# Mutating a minibinder against a bacterial head decoration protein

The target is a head decoration protein from bacteria.

Target sequence: MPDRFSSNIPSLTSPATHGFVVTPSDTLDLSEATRAIYVGSGGALALRLLSGQTITFAGLAAGSILPVRADRILATGTTAGSLVGLV

Starting binder sequence: LLEELKQDMRDTLLDFVALGMSKSQIRRLHAGMLRNFVNFFKQQGEKDIPRVIREFNDVLEDVLKYVH

Folding the sequences together gives this model.
């Protein structure tokens, strides 16, 4: 009678810092909704919030972290670059 | 929209608190986020910018209660 006892992994809320490269698209949704967006190269960022609104942040500085829940980063209106979605 | 962005800021700052960031690091992150959101509301024609700043600063003060 085997006794399994050796895996006591505390799972659950591991706040995993996970990033994915964003390619702006007017037609494709992000593979995963963001918790925040890292802006590597400054400029404007046009995005669609999970709530459905499309908004544009202008004048973002390089290195900014923008805390938004977005499901699409629009190519039209986006001049910022090196974008990383954080989840 | 203001309430949505406040909630998003709160949730993201709390994520960084859970990752172990100090109060000073959280304040620094908040300052950059605040600047970007204030600029956004100015561009949208918001007249009561001091209120917007106060609203986002209230988020910071609440989040700081969770920092060890």
């Amino acid at each position: 009678m085997p006794d399994r006892f050796s895996s006591n992994i505390p799972s659950l809320t591991s706040p995993a810092t996970h990033g994915f490269v964003v390619t702006p698209s007017d037609t494709l949704d992000l593979s995963e909704a963001t918790r925040a967006i890292y802006v590597g190269s400054g400029g404007a960022l046009a995005l669609r919030l999970l709530s459905g609104q499309t908004i544009t942040f202008a004048g973002l500085a390089a290195g900014s972290i923008l805390p938004v829940r977005a499901d699409r980063i629009l190519a039209t209106g986006t001049t910022a670059g090196s974008l990383v979605g954080l989840v | 929209l203001l309430e949505e962005l406040k909630q998003d800021m709160r949730d993201t700052l709390l994520d960084f608190v859970a990752l172990g960031m100090s109060k000073s690091q959280i304040r620094r992150l908040h300052a950059g986020m605040l600047r970007n959101f204030v600029n956004f509301f100015k561009q949208q024609g918001e007249k009561d910018i001091p209120r917007v700043i106060r609203e986002f600063n209230d988020v910071l003060e609440d989040v700081l209660k969770y920092v060890h």

All structures and binding effects described here are predicted by computation, not measured in experiments.

1. The first step applies M33L+Q43M to the binder's second helix, and the modelled interaction gets much weaker. Originally, binder M33 rests against target P67, while binder Q43 only grazes target A58. The mutant cannot be placed reliably on the target, so there are no new contacts to explain the loss or tie it to either mutation. The starting sequence remains the working design.

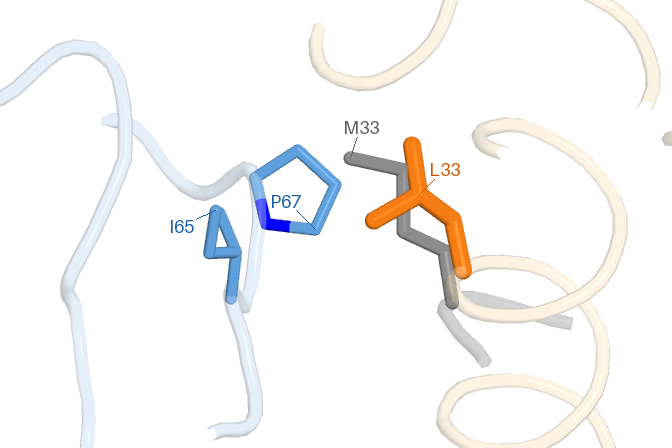
M33L beside target I65 and P67, with the old side chain in gray, the new one in orange and target residues in blue. Each close-up shows one of several predicted models, with close polar atoms joined by dashes; the text follows the consensus of the predictions, so the two can differ.

2. With D15E+L29K, the modelled interaction weakens sharply. Binder D15, on the first helix, forms a salt bridge with target R35, and binder L29, on the second, brushes target I65. The mutant has no dependable predicted arrangement on the target. Glutamate keeps the charge but may be too long for the bridge, though the lysine could equally be responsible. Both mutations are dropped.

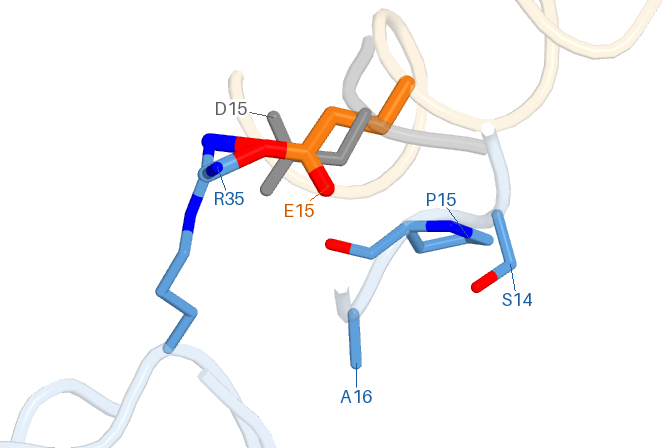
D15E with target S14, P15, A16 and R35.

3. L29F+F40W enlarges two side chains on the second helix and makes the modelled interaction much weaker. Before the change, binder F40 lies against the target's strand residues I55 and F57, and binder L29 just reaches target I65. Crowding by the larger rings is plausible, but the mutant's position is too uncertain to show it. The working design is unchanged.

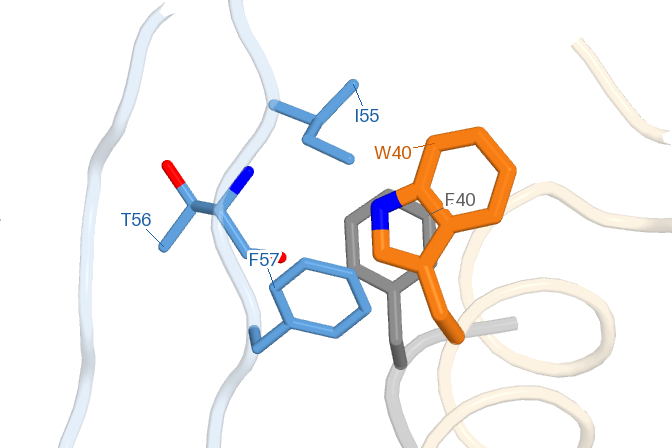
F40W with target I55, T56 and F57.

4. After D8S+L19M, both on the first helix, the modelled interaction is stronger. Binder D8 sits against target V68 and R69, whereas the smaller serine only skims these and P67. Binder residue 19 grazes target T17 before and after. Removing a charge from beside a valine may lower the cost of excluding water, but neither mutation is tested alone. Both enter the working design.

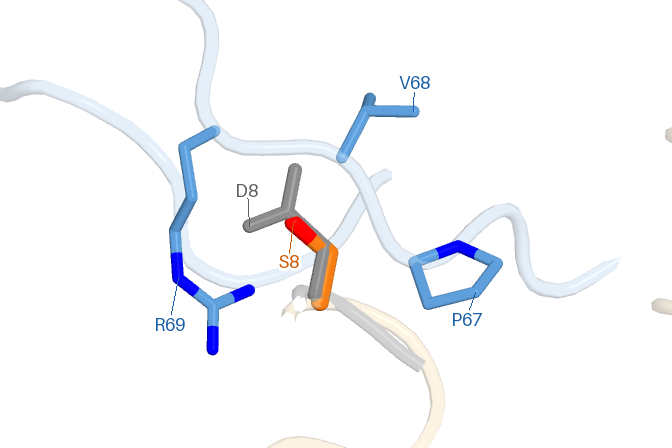
D8S with target P67, V68 and R69.

5. T12F+L29E leaves the modelled interaction about as strong as before. Binder T12 touches target P67 and hydrogen-bonds to R69 and the backbone of R35. Phenylalanine trades those bonds for packing against target R35, A36, I65, P67 and L86, while binder residue 29 stays at the fringe of target I65. Elsewhere, binder E4 meets target L49 and binder F16 leaves target I65. Gains and losses may cancel, and the pair is not kept.

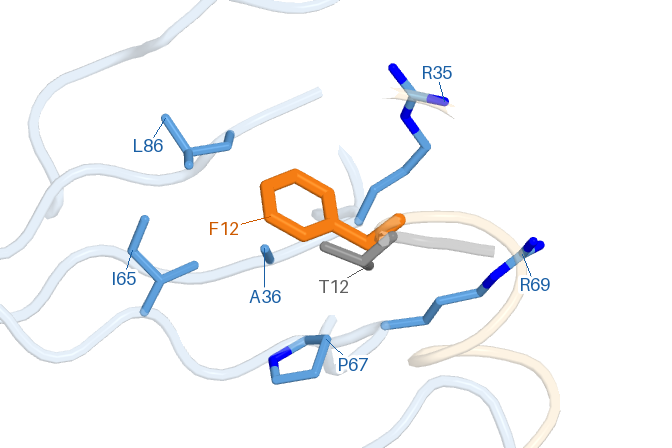
T12F among target R35, A36, I65, P67, R69 and L86.

6. The mutation N36M, on the second helix, weakens the modelled interaction. Asparagine rests on target L60; methionine keeps that contact and extends to target S64 and L66, while binder E4 picks up target L49. These added contacts do not explain the result, which shows that touching more of the target need not help. The working design retains N36.

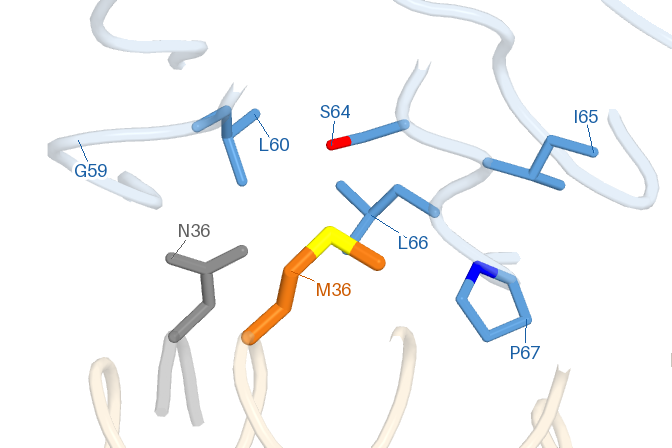
N36M with target G59, L60 and S64 through P67.

7. When E4F is introduced on the first helix, the modelled interaction gets much weaker. Binder E4 hydrogen-bonds to S51 in a target loop. The phenylalanine ring cannot make that bond and lies against target L49 instead. The hydrophobic contact appears to be a poor substitute for the polar one, and E4 stays.

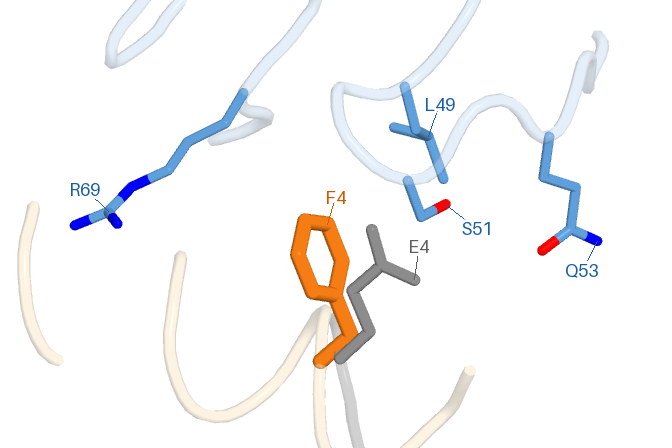
E4F near target L49, S51, Q53 and R69.

8. T12L strengthens the modelled interaction. Leucine gives up threonine's hydrogen bonds to target R35 and R69 and settles against target A36 and P67, while binder F16 loses contact with target I65. Alanine and proline offer a nonpolar surface, and covering it is probably worth more than hydrogen bonds that water can also supply. Phenylalanine covers it too in step 5, where its bulk or the accompanying L29E may offset the benefit. T12L is carried forward.

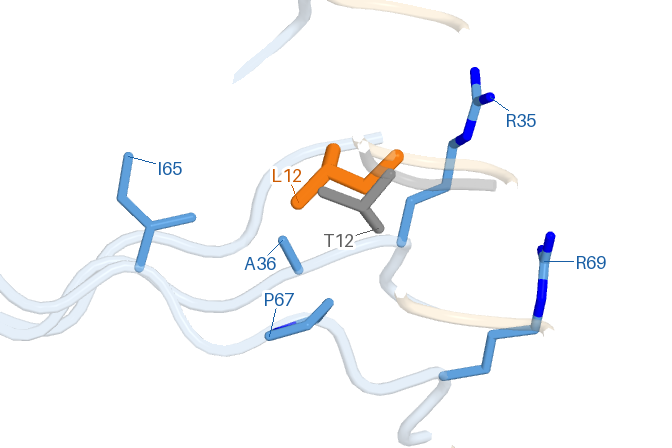
T12L with target R35, A36, I65, P67 and R69.

9. With L5F, on the first helix, the modelled interaction gets stronger. Binder L5 scarcely reaches target V68, but phenylalanine fits against target L49, I55, F57 and V68. Binder S8 also gains firmer contact with target P67, as does binder F37 with target V68. The ring seems to fill a hydrophobic patch that leucine leaves open, helping to seat both helices. L5F joins the working design.

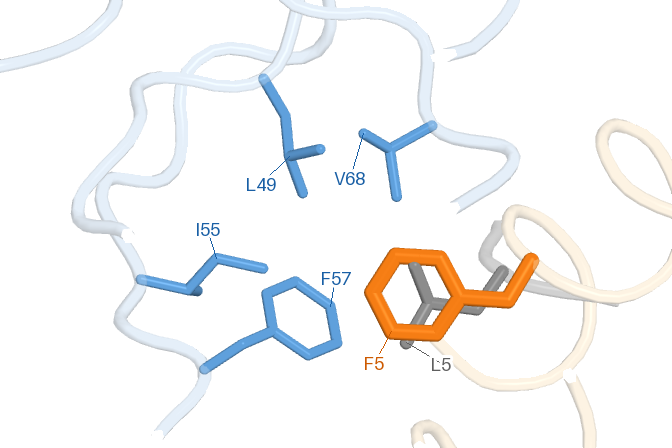
L5F with target L49, I55, F57 and V68.

10. S8Y gives a weaker modelled interaction. Serine contacts target P67, and tyrosine spreads over P67, V68 and R69, with binder F40 also gaining target T56. However, binder E4 loses its hydrogen bond to target S51, binder D11 its salt bridge to target R69, and binder M33 its contact with target I65. The large ring probably shifts the surrounding interface, and S8 is retained.

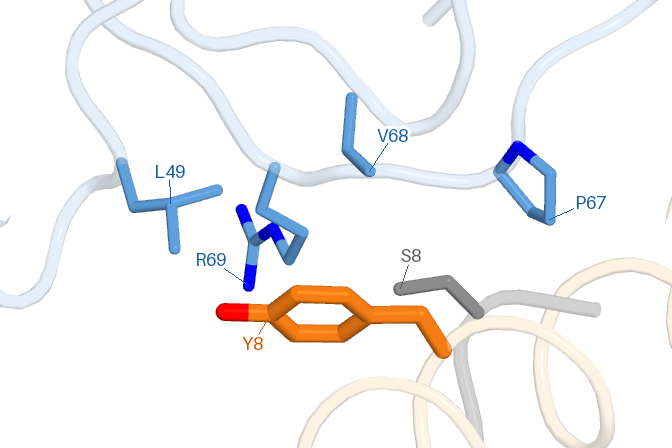
S8Y beside target L49, P67, V68 and R69.

11. Under F5M+Q7E, the modelled interaction weakens. Of the target patch covered by binder F5, methionine holds only F57, and binder L1 comes away from target Q53. Binder Q7 has no stable partner on the target, and its replacement merely brushes R69. Reduced hydrophobic packing is the likelier cause, although this step does not separate the mutations. Neither is kept.

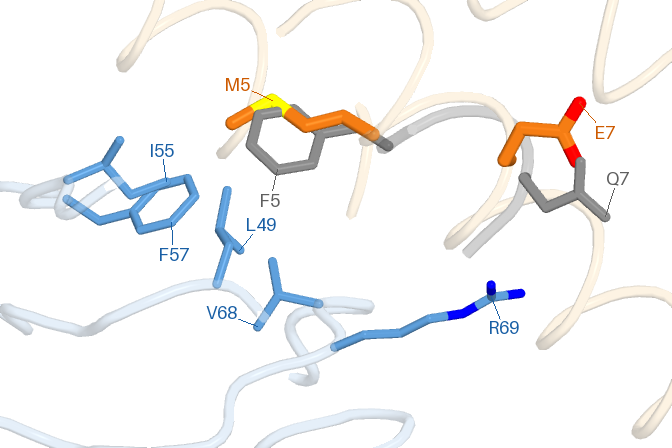
F5M+Q7E with target L49, I55, F57, V68 and R69.

12. The combination S8Y+D15F makes the modelled interaction much weaker. Tyrosine again covers target P67, V68 and R69. Binder D15 touches target A16 and pairs with the charge of R35, whereas phenylalanine simply lies against target T17 and R35. Binder F5 loses target L49, binder M33 loses target I65, and the bridge from binder D11 to target R69 breaks. Because S8Y alone costs less, the extra loss points to D15F, plausibly through its missing charge. The working design stands.

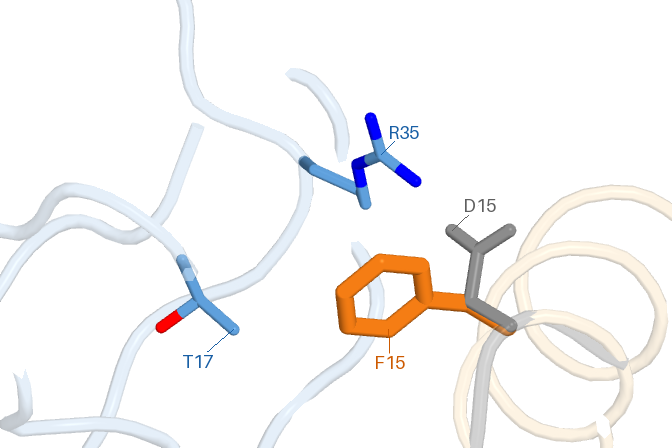
D15F with target T17 and R35, the old binder superimposed on the new pose.

13. V52I has essentially no effect on the strength of the modelled interaction. This position lies on the binder's third helix, and neither valine nor isoleucine makes lasting contact with the target. A conservative change outside the interface would be expected to matter little, and it is not adopted.

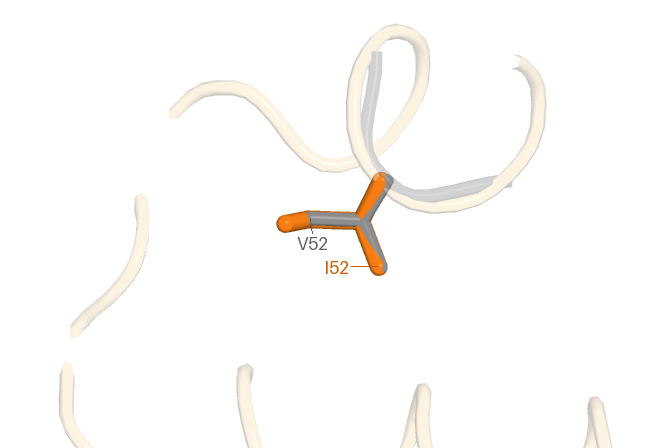
V52I, with no target residue near enough to be drawn.

14. Following D15I+N36V, the modelled interaction is far weaker. Isoleucine touches target P15 and R35 but cannot reproduce aspartate's salt bridge. Binder N36, which in the working design rests on target L60 and now hydrogen-bonds to S64, gives way to a valine lying against target F57, L60 and L66. Binder D11 also loses its bridge to target R69, and binder M33 its contact with target I65. The lost polar interactions are a likely cause, though each mutation's share is unknown. Both are discarded.

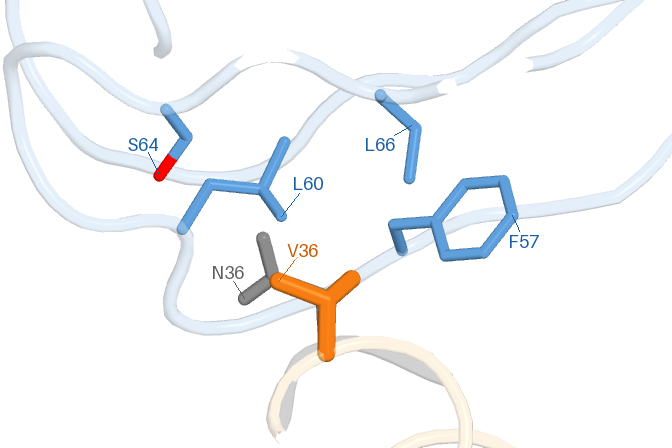
N36V with target F57, L60, S64 and L66.

15. With F40M, the modelled interaction holds roughly steady. Binder F40 contacts target I55 and F57, while methionine keeps only F57. This suggests that a flexible hydrophobic side chain can do much of the ring's job here. The working design keeps F40.

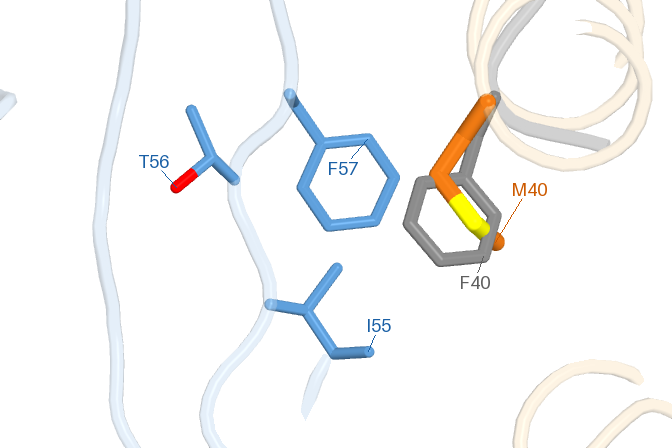
F40M beside target I55, T56 and F57.

16. F5L+S8N weakens the modelled interaction. Leucine withdraws from the patch that binder F5 covers and only grazes target P67 and V68. Asparagine keeps serine's contact with target P67 and adds a hydrogen bond to its backbone, but binder L1 loses target Q53 and binder F37 loses target V68. The result is consistent with undoing step 9, leaving the effect of S8N itself unresolved. Neither mutation is carried forward.

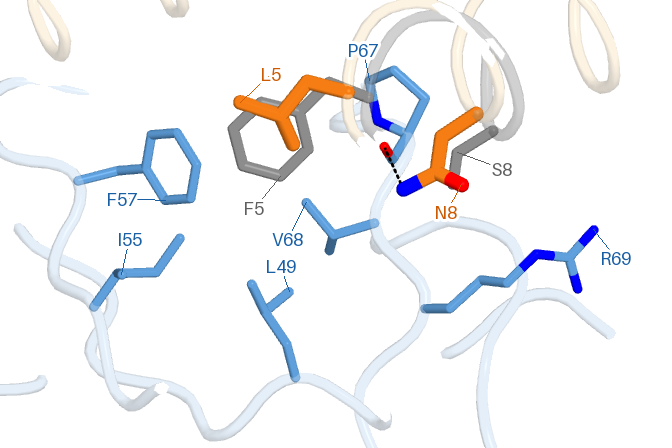
F5L+S8N with target L49, I55, F57, P67, V68 and R69.

The best design overall is the working design reached in step 9, which carries L5F+D8S+T12L+L19M. Its modelled interaction is much stronger than that of the starting binder, and its interface is predicted with confidence.

Final binder sequence: LLEEFKQSMRDLLLDFVAMGMSKSQIRRLHAGMLRNFVNFFKQQGEKDIPRVIREFNDVLEDVLKYVH

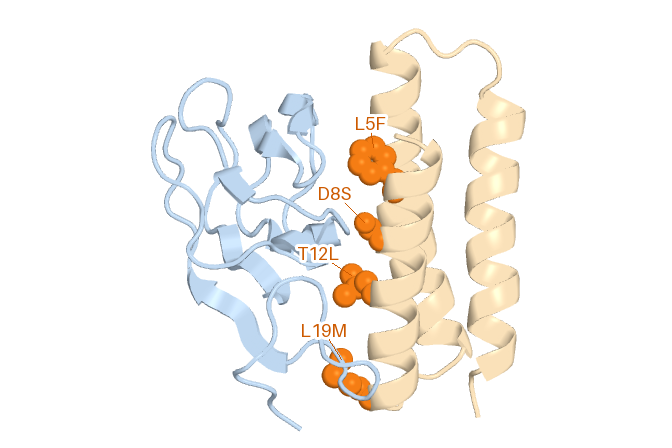
The whole final complex, with the target in pale blue, the binder in pale orange and the side chains that differ from the start as orange spheres.

Against this target, the predictions favor hydrophobic packing from the binder's first two helices. Binder position 5 does best with phenylalanine, which spans target L49, I55, F57 and V68, and position 12 with leucine against target A36 and P67. Binder M33 and F37 cover the target stretch from I65 to V68, although neither is varied alone. Binder position 40 accepts phenylalanine or methionine against target F57.

The predictions also favor keeping the polar partners around this packing: binder E4 with target S51, binder D11 with target R69, binder D15 with target R35, and binder N36 with target S64. A small serine appears to suit binder position 8, though its benefit is not separated from that of L19M. The changes to avoid are a bulky ring at binder position 8, smaller side chains at position 5, and hydrophobic replacements at positions 4, 15 and 36, even when they touch more of the target.